An antibody Fv against a YaiI/YqxD family protein

The surface our antibody covers is mostly helical, formed by two helical stretches with loops along one edge, and it mixes hydrophobic side chains with charged and polar ones. It belongs to our target, a YaiI/YqxD family protein from Amphibacillus.

The target sequence, possibly one domain of the protein: MLIYVDGDACPVVNEVIETAAQFSLKVVIVKSYAHYSITAYPEHVKEVYLDRSREAVDYRILSLMDKGDIVVTQDYGLAALVLQKSGHAISPRGFQYNQDNIERLLASRHQSAQIRRQGGRTKGPKPFSNTDKTQLIMQFTKLIQSL

The starting Fv: VH: QVQLQQSGADLVRPGASVKLSCTASGFDFTKSVMHWVKQRPEQGLEWIGRITPRDGITKYAPKFQDKATLTADTSSNTAYLQLSSLTSEDTAVYYCGRGPQIQSWGQGTTLTVSS VL: DIVMTQSQKLMSTSVGDRVSITCKASQIIYVALAWYQQKPGQSPKPLIYLATVRHTGVPDRFTGSGSGTDFTLTINNVQSDDLADYFCLQYKSFLYTFGAGTKLELK

Backbone model:
Amino acid sequence: MLIYVDGDACPVVNEVIETAAQFSLKVVIVKSYAHYSITAYPEHVKEVYLDRSREAVDYRILSLMDKGDIVVTQDYGLAALVLQKSGHAISPRGFQYNQDNIERLLASRHQSAQIRRQGGRTKGPKPFSNTDKTQLIMQFTKLIQSL
Amino acid sequence: QVQLQQSGADLVRPGASVKLSCTASGFDFTKSVMHWVKQRPEQGLEWIGRITPRDGITKYAPKFQDKATLTADTSSNTAYLQLSSLTSEDTAVYYCGRGPQIQSWGQGTTLTVSS
Amino acid sequence: DIVMTQSQKLMSTSVGDRVSITCKASQIIYVALAWYQQKPGQSPKPLIYLATVRHTGVPDRFTGSGSGTDFTLTINNVQSDDLADYFCLQYKSFLYTFGAGTKLELK
């Protein structure tokens, strides 16, 4: 079982890395060279850099992952595809995606995009707090333990 | 039923080495994380380190880096703690533990280092 | 290193009382905290993990609370069987650290 994160967009990369280490699980960070860092990650972390701007992080994650792997993502579209591939998907805020909720979440995203095309406004996501990180750590731990 | 069965009490001379064992049953040893913990009567619990049996990767507390060596044998489901250059400070009860929150503990092994 | 401080070394109580044992982390550990009970001559018994979640078989009179740096183990309706040492563990970092322990004894 491997854990995948978008290194360019995920606001809880460190919390995922630390929690995964507790279970001796490997983390694969997928990112562009625009976010290259000389900071050394722990041994259980692997970095995968995008070849070019032609390759989206989401498609790279899907190409690498197998059944039973976990993906941390805010993207409802990626989460839906992970579930179709018999993977597990959890948001950076600790919300677990499943077959029961994914269609509603995708419909909400479509409605928000349509409101913006018509010149309306939608609510943006809240900033990340220590409470949000705590919720992720708790729910991510429980997800791993259930598998 | 998860069980961690530790080796029996040991009495050793200063300067010697000792290898303590912890045999696991009731869970997948190769998917686990195994810990070792030292307890002296007046100094509480000290985390020595951990090992991942699947790949042998270890982490040690700095204080034990040159004292302890953790190994594991997946064919016998056994974790080992080797202590070198024994002194009276090494007289303690040693526990093995399983999992990220150390949710299972062995019965402990009493080590006495005496001249 | 993350230092875990249990400021009460010894607490005296009576059967039926409510007791609160505290543990403070030198850094934010979110909820990566466990509580253990230990009786003389026995190995530690796990009580709580993720700061608040009881292990299977632990009576519901044991309650964990807190997050971040300040944590509490509360024992409601103390029984004589609850007289033991209690200690916390942080498991957030690569280097695990224990609190020094709190001994609970009968008054």

HC and LC mark the binder's heavy and light chains, and numbering runs sequentially along each chain, without an antibody scheme. All structures and binding effects here are computed rather than measured.

Round 1. We begin with HC Pro100 to Met and HC Gln101 to Tyr, and this variant's predicted binding is far weaker than that of the starting design. In CDR-H3, the proline rests against target Gln22 and Phe23, while the glutamine grazes target Phe23, Thr141 and Gln145. The variant cannot be placed reliably. Proline may hold the loop in shape, but we cannot separate the two mutations.

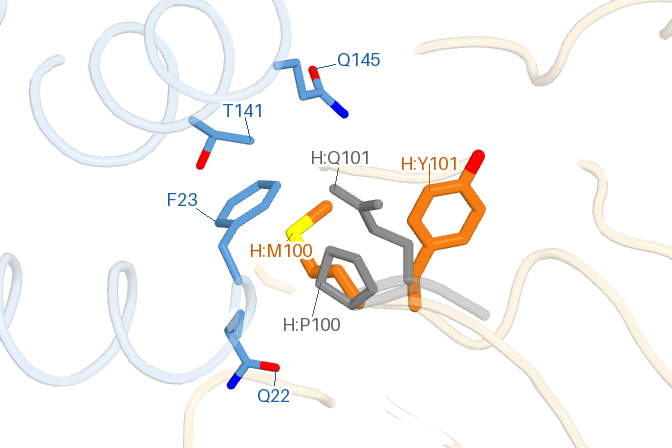
HC Pro100 to Met and HC Gln101 to Tyr, old side chains in gray and new in orange, with target Gln22, Phe23, Thr141 and Gln145 in blue. Throughout, dashed lines are the polar contacts of just the one model drawn; the text follows the consensus of the predictions, so the two can differ.

Round 2. Introducing HC Thr52 to Asp and LC Phe94 to Tyr keeps predicted affinity about where it is. In CDR-H2, aspartate touches and hydrogen-bonds to target Ser24 just as threonine does, so either short polar side chain seems to serve. Neither ring at LC 94 makes a lasting contact, and HC Val33 leaves target Phe23. The starting design remains the current lead.

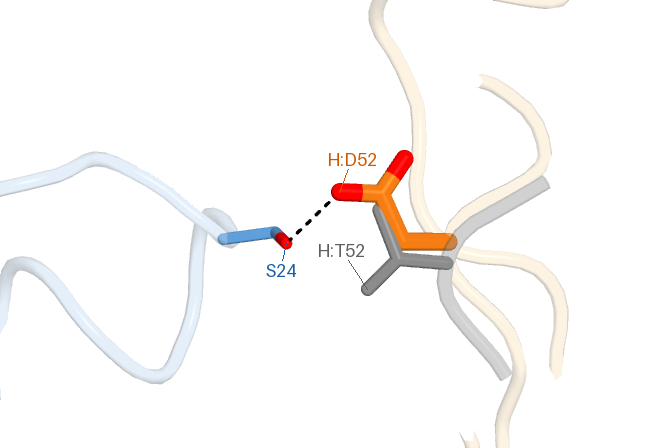
HC Thr52 to Asp, with target Ser24.

Round 3. With HC Lys59 to Asn, LC Tyr91 to Lys and LC Tyr96 to Asn, modelled recognition is far poorer. Both CDR-L3 positions keep their contacts with target Gln22, including the backbone hydrogen bond from LC 91. HC 59 loses a faint touch on target Glu43, which HC Ile57 now meets. The cost may lie elsewhere: HC Arg50 loses its hydrogen bond to the backbone of target Ala21, and HC Val33 leaves target Phe23.

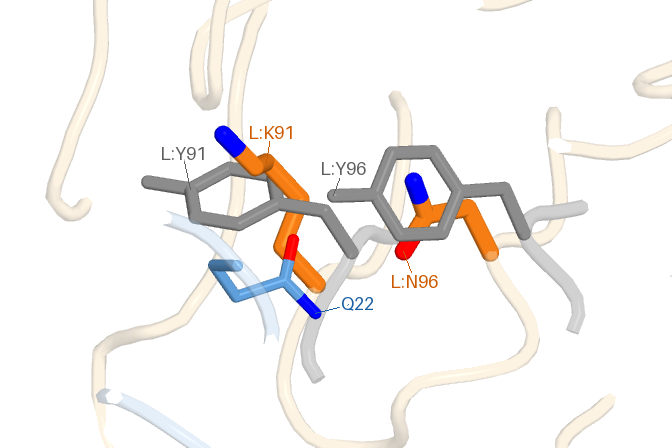
LC Tyr91 to Lys and LC Tyr96 to Asn, with target Gln22.

Round 4. Next come LC Val31 to Leu, LC Tyr49 to Ser and LC Phe94 to Val, and predicted binding is far weaker than the current lead's. In the lead, LC Val31 of CDR-L1 sits against target Thr134 and Met138, the framework tyrosine brushes target Gln145, and the phenylalanine has no regular partner. No dependable complex emerges, so crowding by the longer leucine is only a guess.

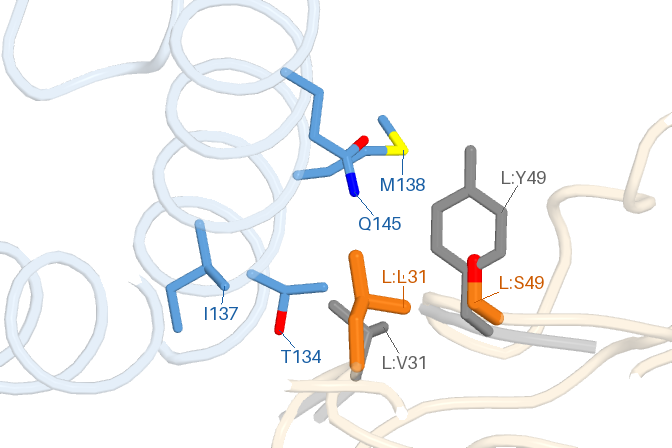
LC Val31 to Leu and LC Tyr49 to Ser, with target Thr134, Ile137, Met138 and Gln145.

Round 5. Introducing HC Thr52 to His and LC Tyr96 to Gln lowers predicted affinity. Histidine still touches target Ser24 but drops the hydrogen bond that threonine and aspartate both make, perhaps because its ring puts the polar atoms out of position. Glutamine gives up a slight contact with target Gln22. Either loss could matter.

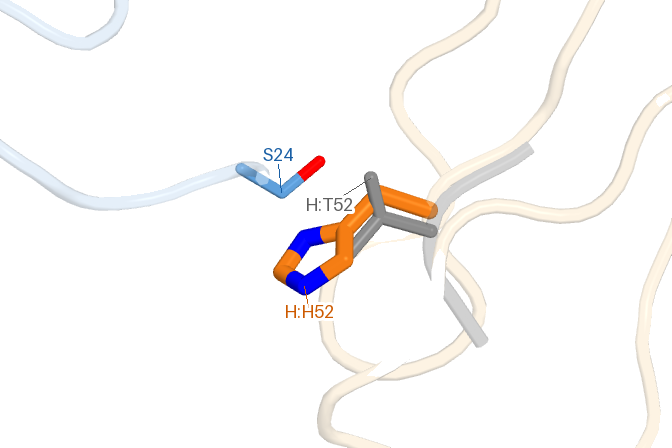
HC Thr52 to His, with target Ser24.

Round 6. With HC Ile57 to Phe and LC Tyr96 to Lys, computed recognition is far poorer. The isoleucine, in CDR-H2, has no persistent contact, and the tyrosine only skims target Gln22. The variant finds no convincing position, and those sparse contacts do not tell us why.

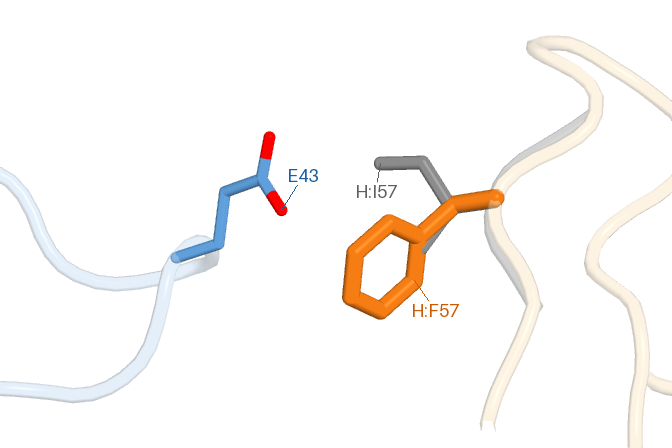
HC Ile57 to Phe, with target Glu43.

Round 7. Here we assess HC Thr52 to Val, LC Tyr30 to His and LC Val31 to Leu, and expected binding falls far below the current lead's. Valine lacks the hydroxyl that can bond to target Ser24. Histidine offers less surface than the tyrosine lying across target Asn130, Lys133 and Ile137, and leucine adds bulk beside target Thr134 and Met138. Without a trustworthy structure, all three remain suspects.

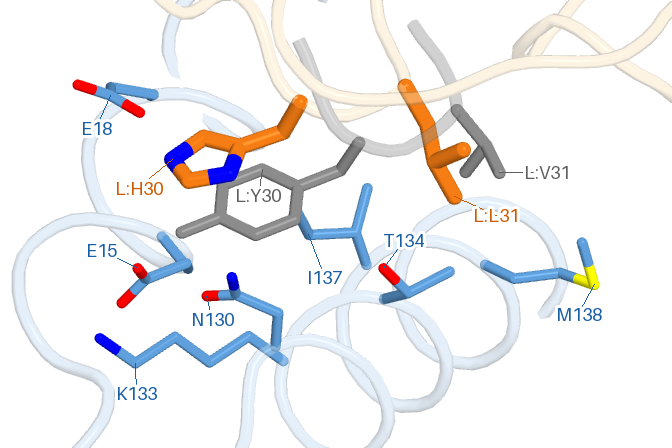
LC Tyr30 to His and LC Val31 to Leu, with target Asn130, Lys133, Thr134, Ile137 and Met138.

Round 8. Introducing HC Gln101 to Trp and LC Tyr30 to Arg raises predicted affinity. Tryptophan's broad ring settles against target Phe23, Thr141 and Gln145, which glutamine hardly reaches. Arginine forms a salt bridge with target Glu15 and a hydrogen bond with target Asn130. It still lies against target Ile137 and Lys133, though the lysine brings a like charge close. LC Lys92 adds a backbone hydrogen bond to target Gln22, while LC Val31 leaves target Met138. Either mutation could explain the gain, and both go forward in the new lead.

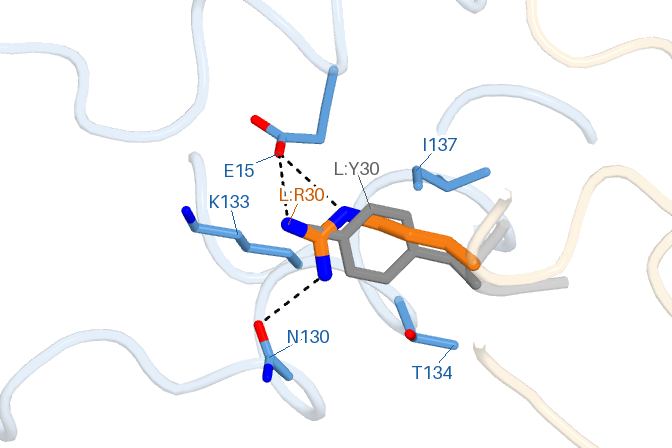
LC Tyr30 to Arg, with target Glu15, Asn130, Lys133 and Ile137.

Round 9. With HC Trp101 to Ile, LC Thr52 to Ile and LC Ser93 to Phe, modelled recognition is far poorer. Isoleucine probably cannot span the patch that tryptophan covers. The other mutations add hydrophobic bulk where contact is light, LC 52 by target Met138 and LC 93 by target Ala21 and Gln22. The complex is too uncertain to show the new contacts.

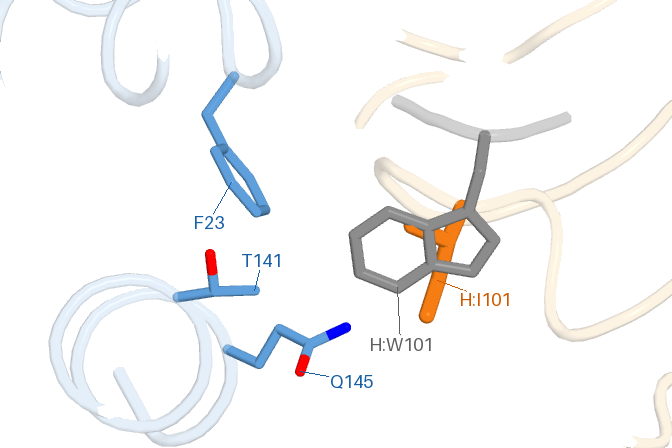
HC Trp101 to Ile, with target Phe23, Thr141 and Gln145.

Round 10. Now take LC Arg30 to Tyr, LC Ser93 to Thr and LC Tyr96 to Trp, a variant predicted to bind on par with the current lead. Tyrosine trades arginine's polar bonds for packing along target Asn130, Lys133, Thr134 and Ile137, while LC 93 and 96 lose their faint contacts. LC Ile28 reaches target Asn130, and LC Tyr49 bonds to target Gln145. Losses seem to offset this, among them the HC Thr52 hydrogen bond to target Ser24 and an HC Lys59 salt bridge to target Glu43. The round 8 design stays.

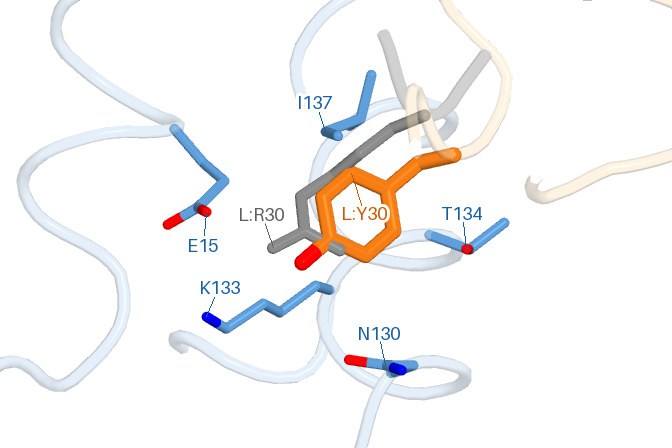
LC Arg30 to Tyr, with target Glu15, Asn130, Lys133, Thr134 and Ile137.

Round 11. Introducing LC Arg30 to Gly and LC Tyr91 to Phe sharply lowers predicted affinity. Glycine removes the side chain linking target Glu15 to the helix bearing Asn130 and Ile137, and may loosen CDR-L1. Phenylalanine removes a hydroxyl from the residue beside target Gln22. The first change looks more drastic, but with no reliable placement we cannot assign blame.

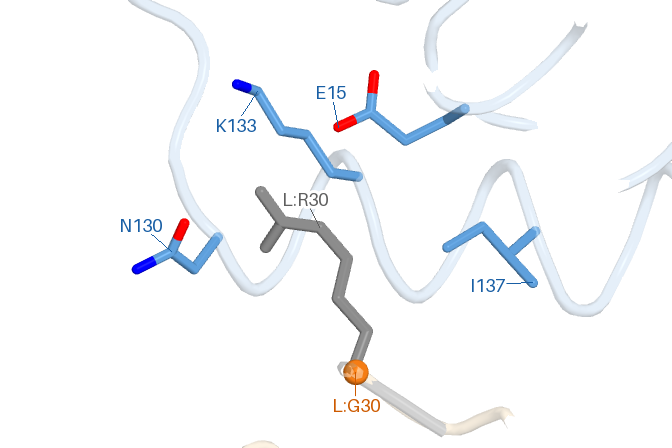
LC Arg30 to Gly, overlaid on the earlier design's pose, with target Glu15, Asn130, Lys133 and Ile137.

Round 12. With LC Arg30 to Tyr, LC Ser93 to Gly and LC Tyr96 to Trp, computed recognition is better. Tyrosine gives up the salt bridge and lies on target Asn130, Lys133 and Ile137. Glycine just brushes target Glu18, and tryptophan target Gln22. LC Phe94 gains packing against target Glu18, although HC Thr52 leaves target Ser24 and HC Lys59 loses its salt bridge. Notice that this variant differs from round 10 only in having glycine for threonine at LC 93. Glycine therefore accounts for that difference, plausibly by letting CDR-L3 bend and seat the neighboring phenylalanine. All three mutations enter the current lead.

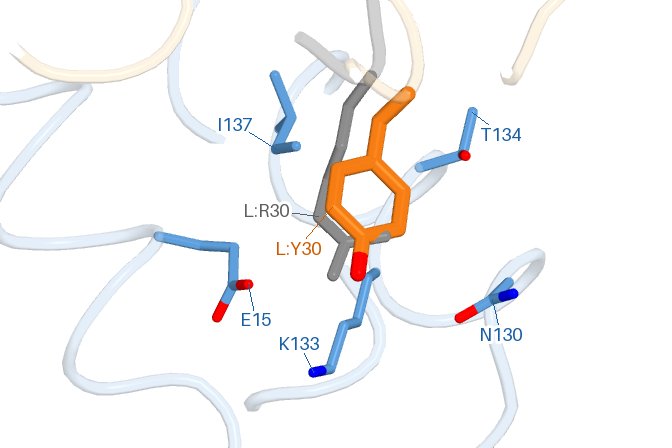
LC Arg30 to Tyr, with target Glu15, Asn130, Lys133, Thr134 and Ile137.

Round 13. We turn to HC Ser32 to Gly, LC Leu50 to Val and LC Lys92 to Tyr, and predicted binding is far weaker than the current lead's. HC 32 still grazes target Ser24. In CDR-L2, the shorter valine keeps target Met138 but misses Thr141. Tyrosine bonds to target Glu15 and touches target Ile137, at the price of lysine's salt bridge with target Glu18. LC Phe94 also slips off target Ala21 and His44, so the losses apparently outweigh the new contacts.

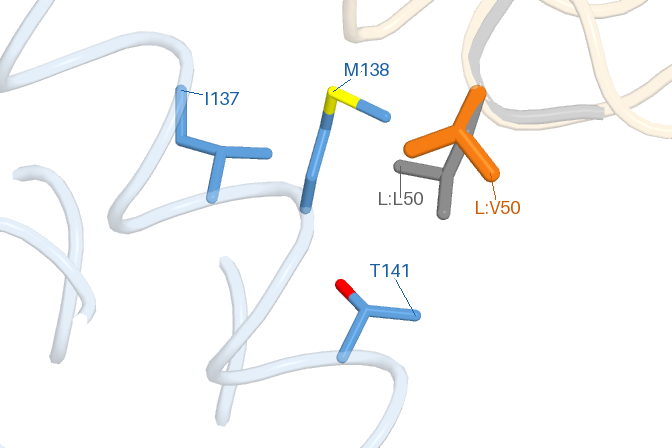
LC Leu50 to Val, with target Ile137, Met138 and Thr141.

Round 14. Introducing HC Gly99 to Arg, LC Ile28 to Arg and LC Leu50 to Asp greatly lowers expected affinity. The glycine has no stable contact, the isoleucine skims target Asn130, and the leucine covers target Met138 and Thr141. No credible arrangement results. Arginine may crowd CDR-H3, and aspartate would put a charge against a nonpolar methionine.

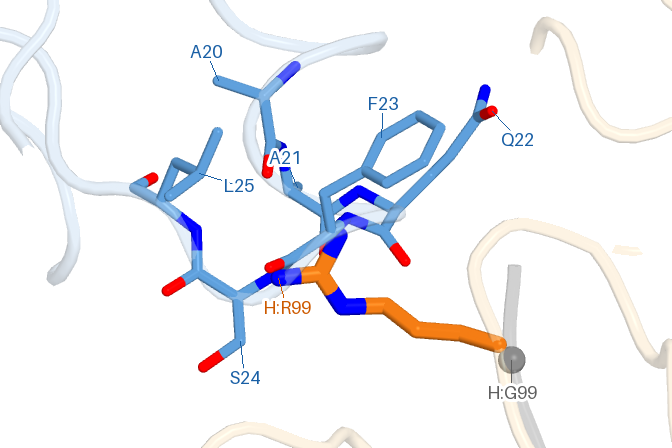
HC Gly99 to Arg, overlaid on the earlier design's pose, with target Ala20 through Leu25.

Round 15. With LC Val53 to Tyr, LC Gly93 to Met and LC Phe94 to His, modelled recognition is poorer. Tyrosine turns a glancing contact with target Lys142 into packing on it and on target Met138, while methionine, like glycine, only brushes target Glu18. But the more polar histidine loses phenylalanine's whole footprint on target Glu18, Ala21, Pro42 and His44. That loss, perhaps with a less flexible loop, is the likely cost.

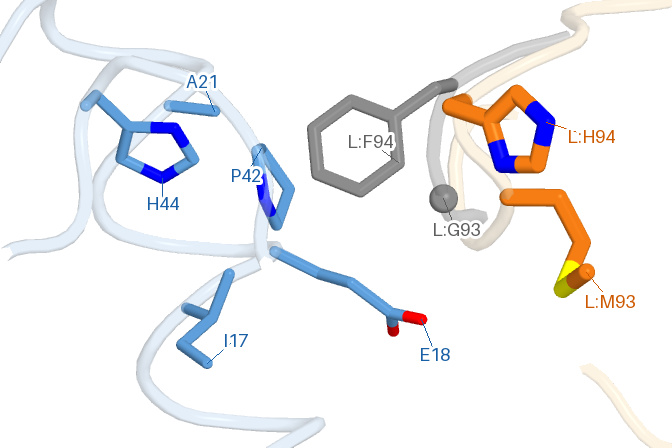
LC Phe94 to His and LC Gly93 to Met, with target Glu18, Ala21, Pro42 and His44.

The best design overall comes from round 12 and is predicted to bind far better than the start. It carries HC Gln101 to Trp, LC Ser93 to Gly and LC Tyr96 to Trp, with LC 30 back at tyrosine.

Its sequence: VH: QVQLQQSGADLVRPGASVKLSCTASGFDFTKSVMHWVKQRPEQGLEWIGRITPRDGITKYAPKFQDKATLTADTSSNTAYLQLSSLTSEDTAVYYCGRGPWIQSWGQGTTLTVSS VL: DIVMTQSQKLMSTSVGDRVSITCKASQIIYVALAWYQQKPGQSPKPLIYLATVRHTGVPDRFTGSGSGTDFTLTINNVQSDDLADYFCLQYKGFLWTFGAGTKLELK

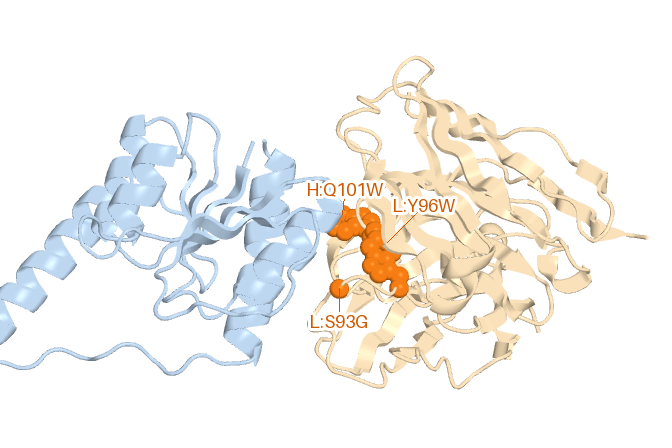
The final complex, target in pale blue and binder in pale orange, with side chains that differ from the start as orange spheres.

So what does this target want? The predictions favor three aromatic anchors: HC Trp101 on target Phe23, Thr141 and Gln145; LC Phe94 on target Glu18, Ala21, Pro42 and His44, with glycine beside it at LC 93; and LC Tyr30 along target Asn130, Lys133 and Ile137, where arginine also appears workable. Between them, they favor nonpolar packing from HC Pro100 on target Gln22 and Phe23, and from LC Val31 and LC Leu50 around target Met138. LC Tyr91 meets target Gln22, LC Tyr49 bonds to target Gln145, and salt bridges join LC Lys92 to target Glu18 and HC Asp55 to target Lys26.

The predictions disfavor variants that shrink those anchors, replace the proline, lengthen LC 31, shorten or charge LC 50, or give up the lysine at LC 92. Each of those mutations comes with others, so treat these warnings as inferences.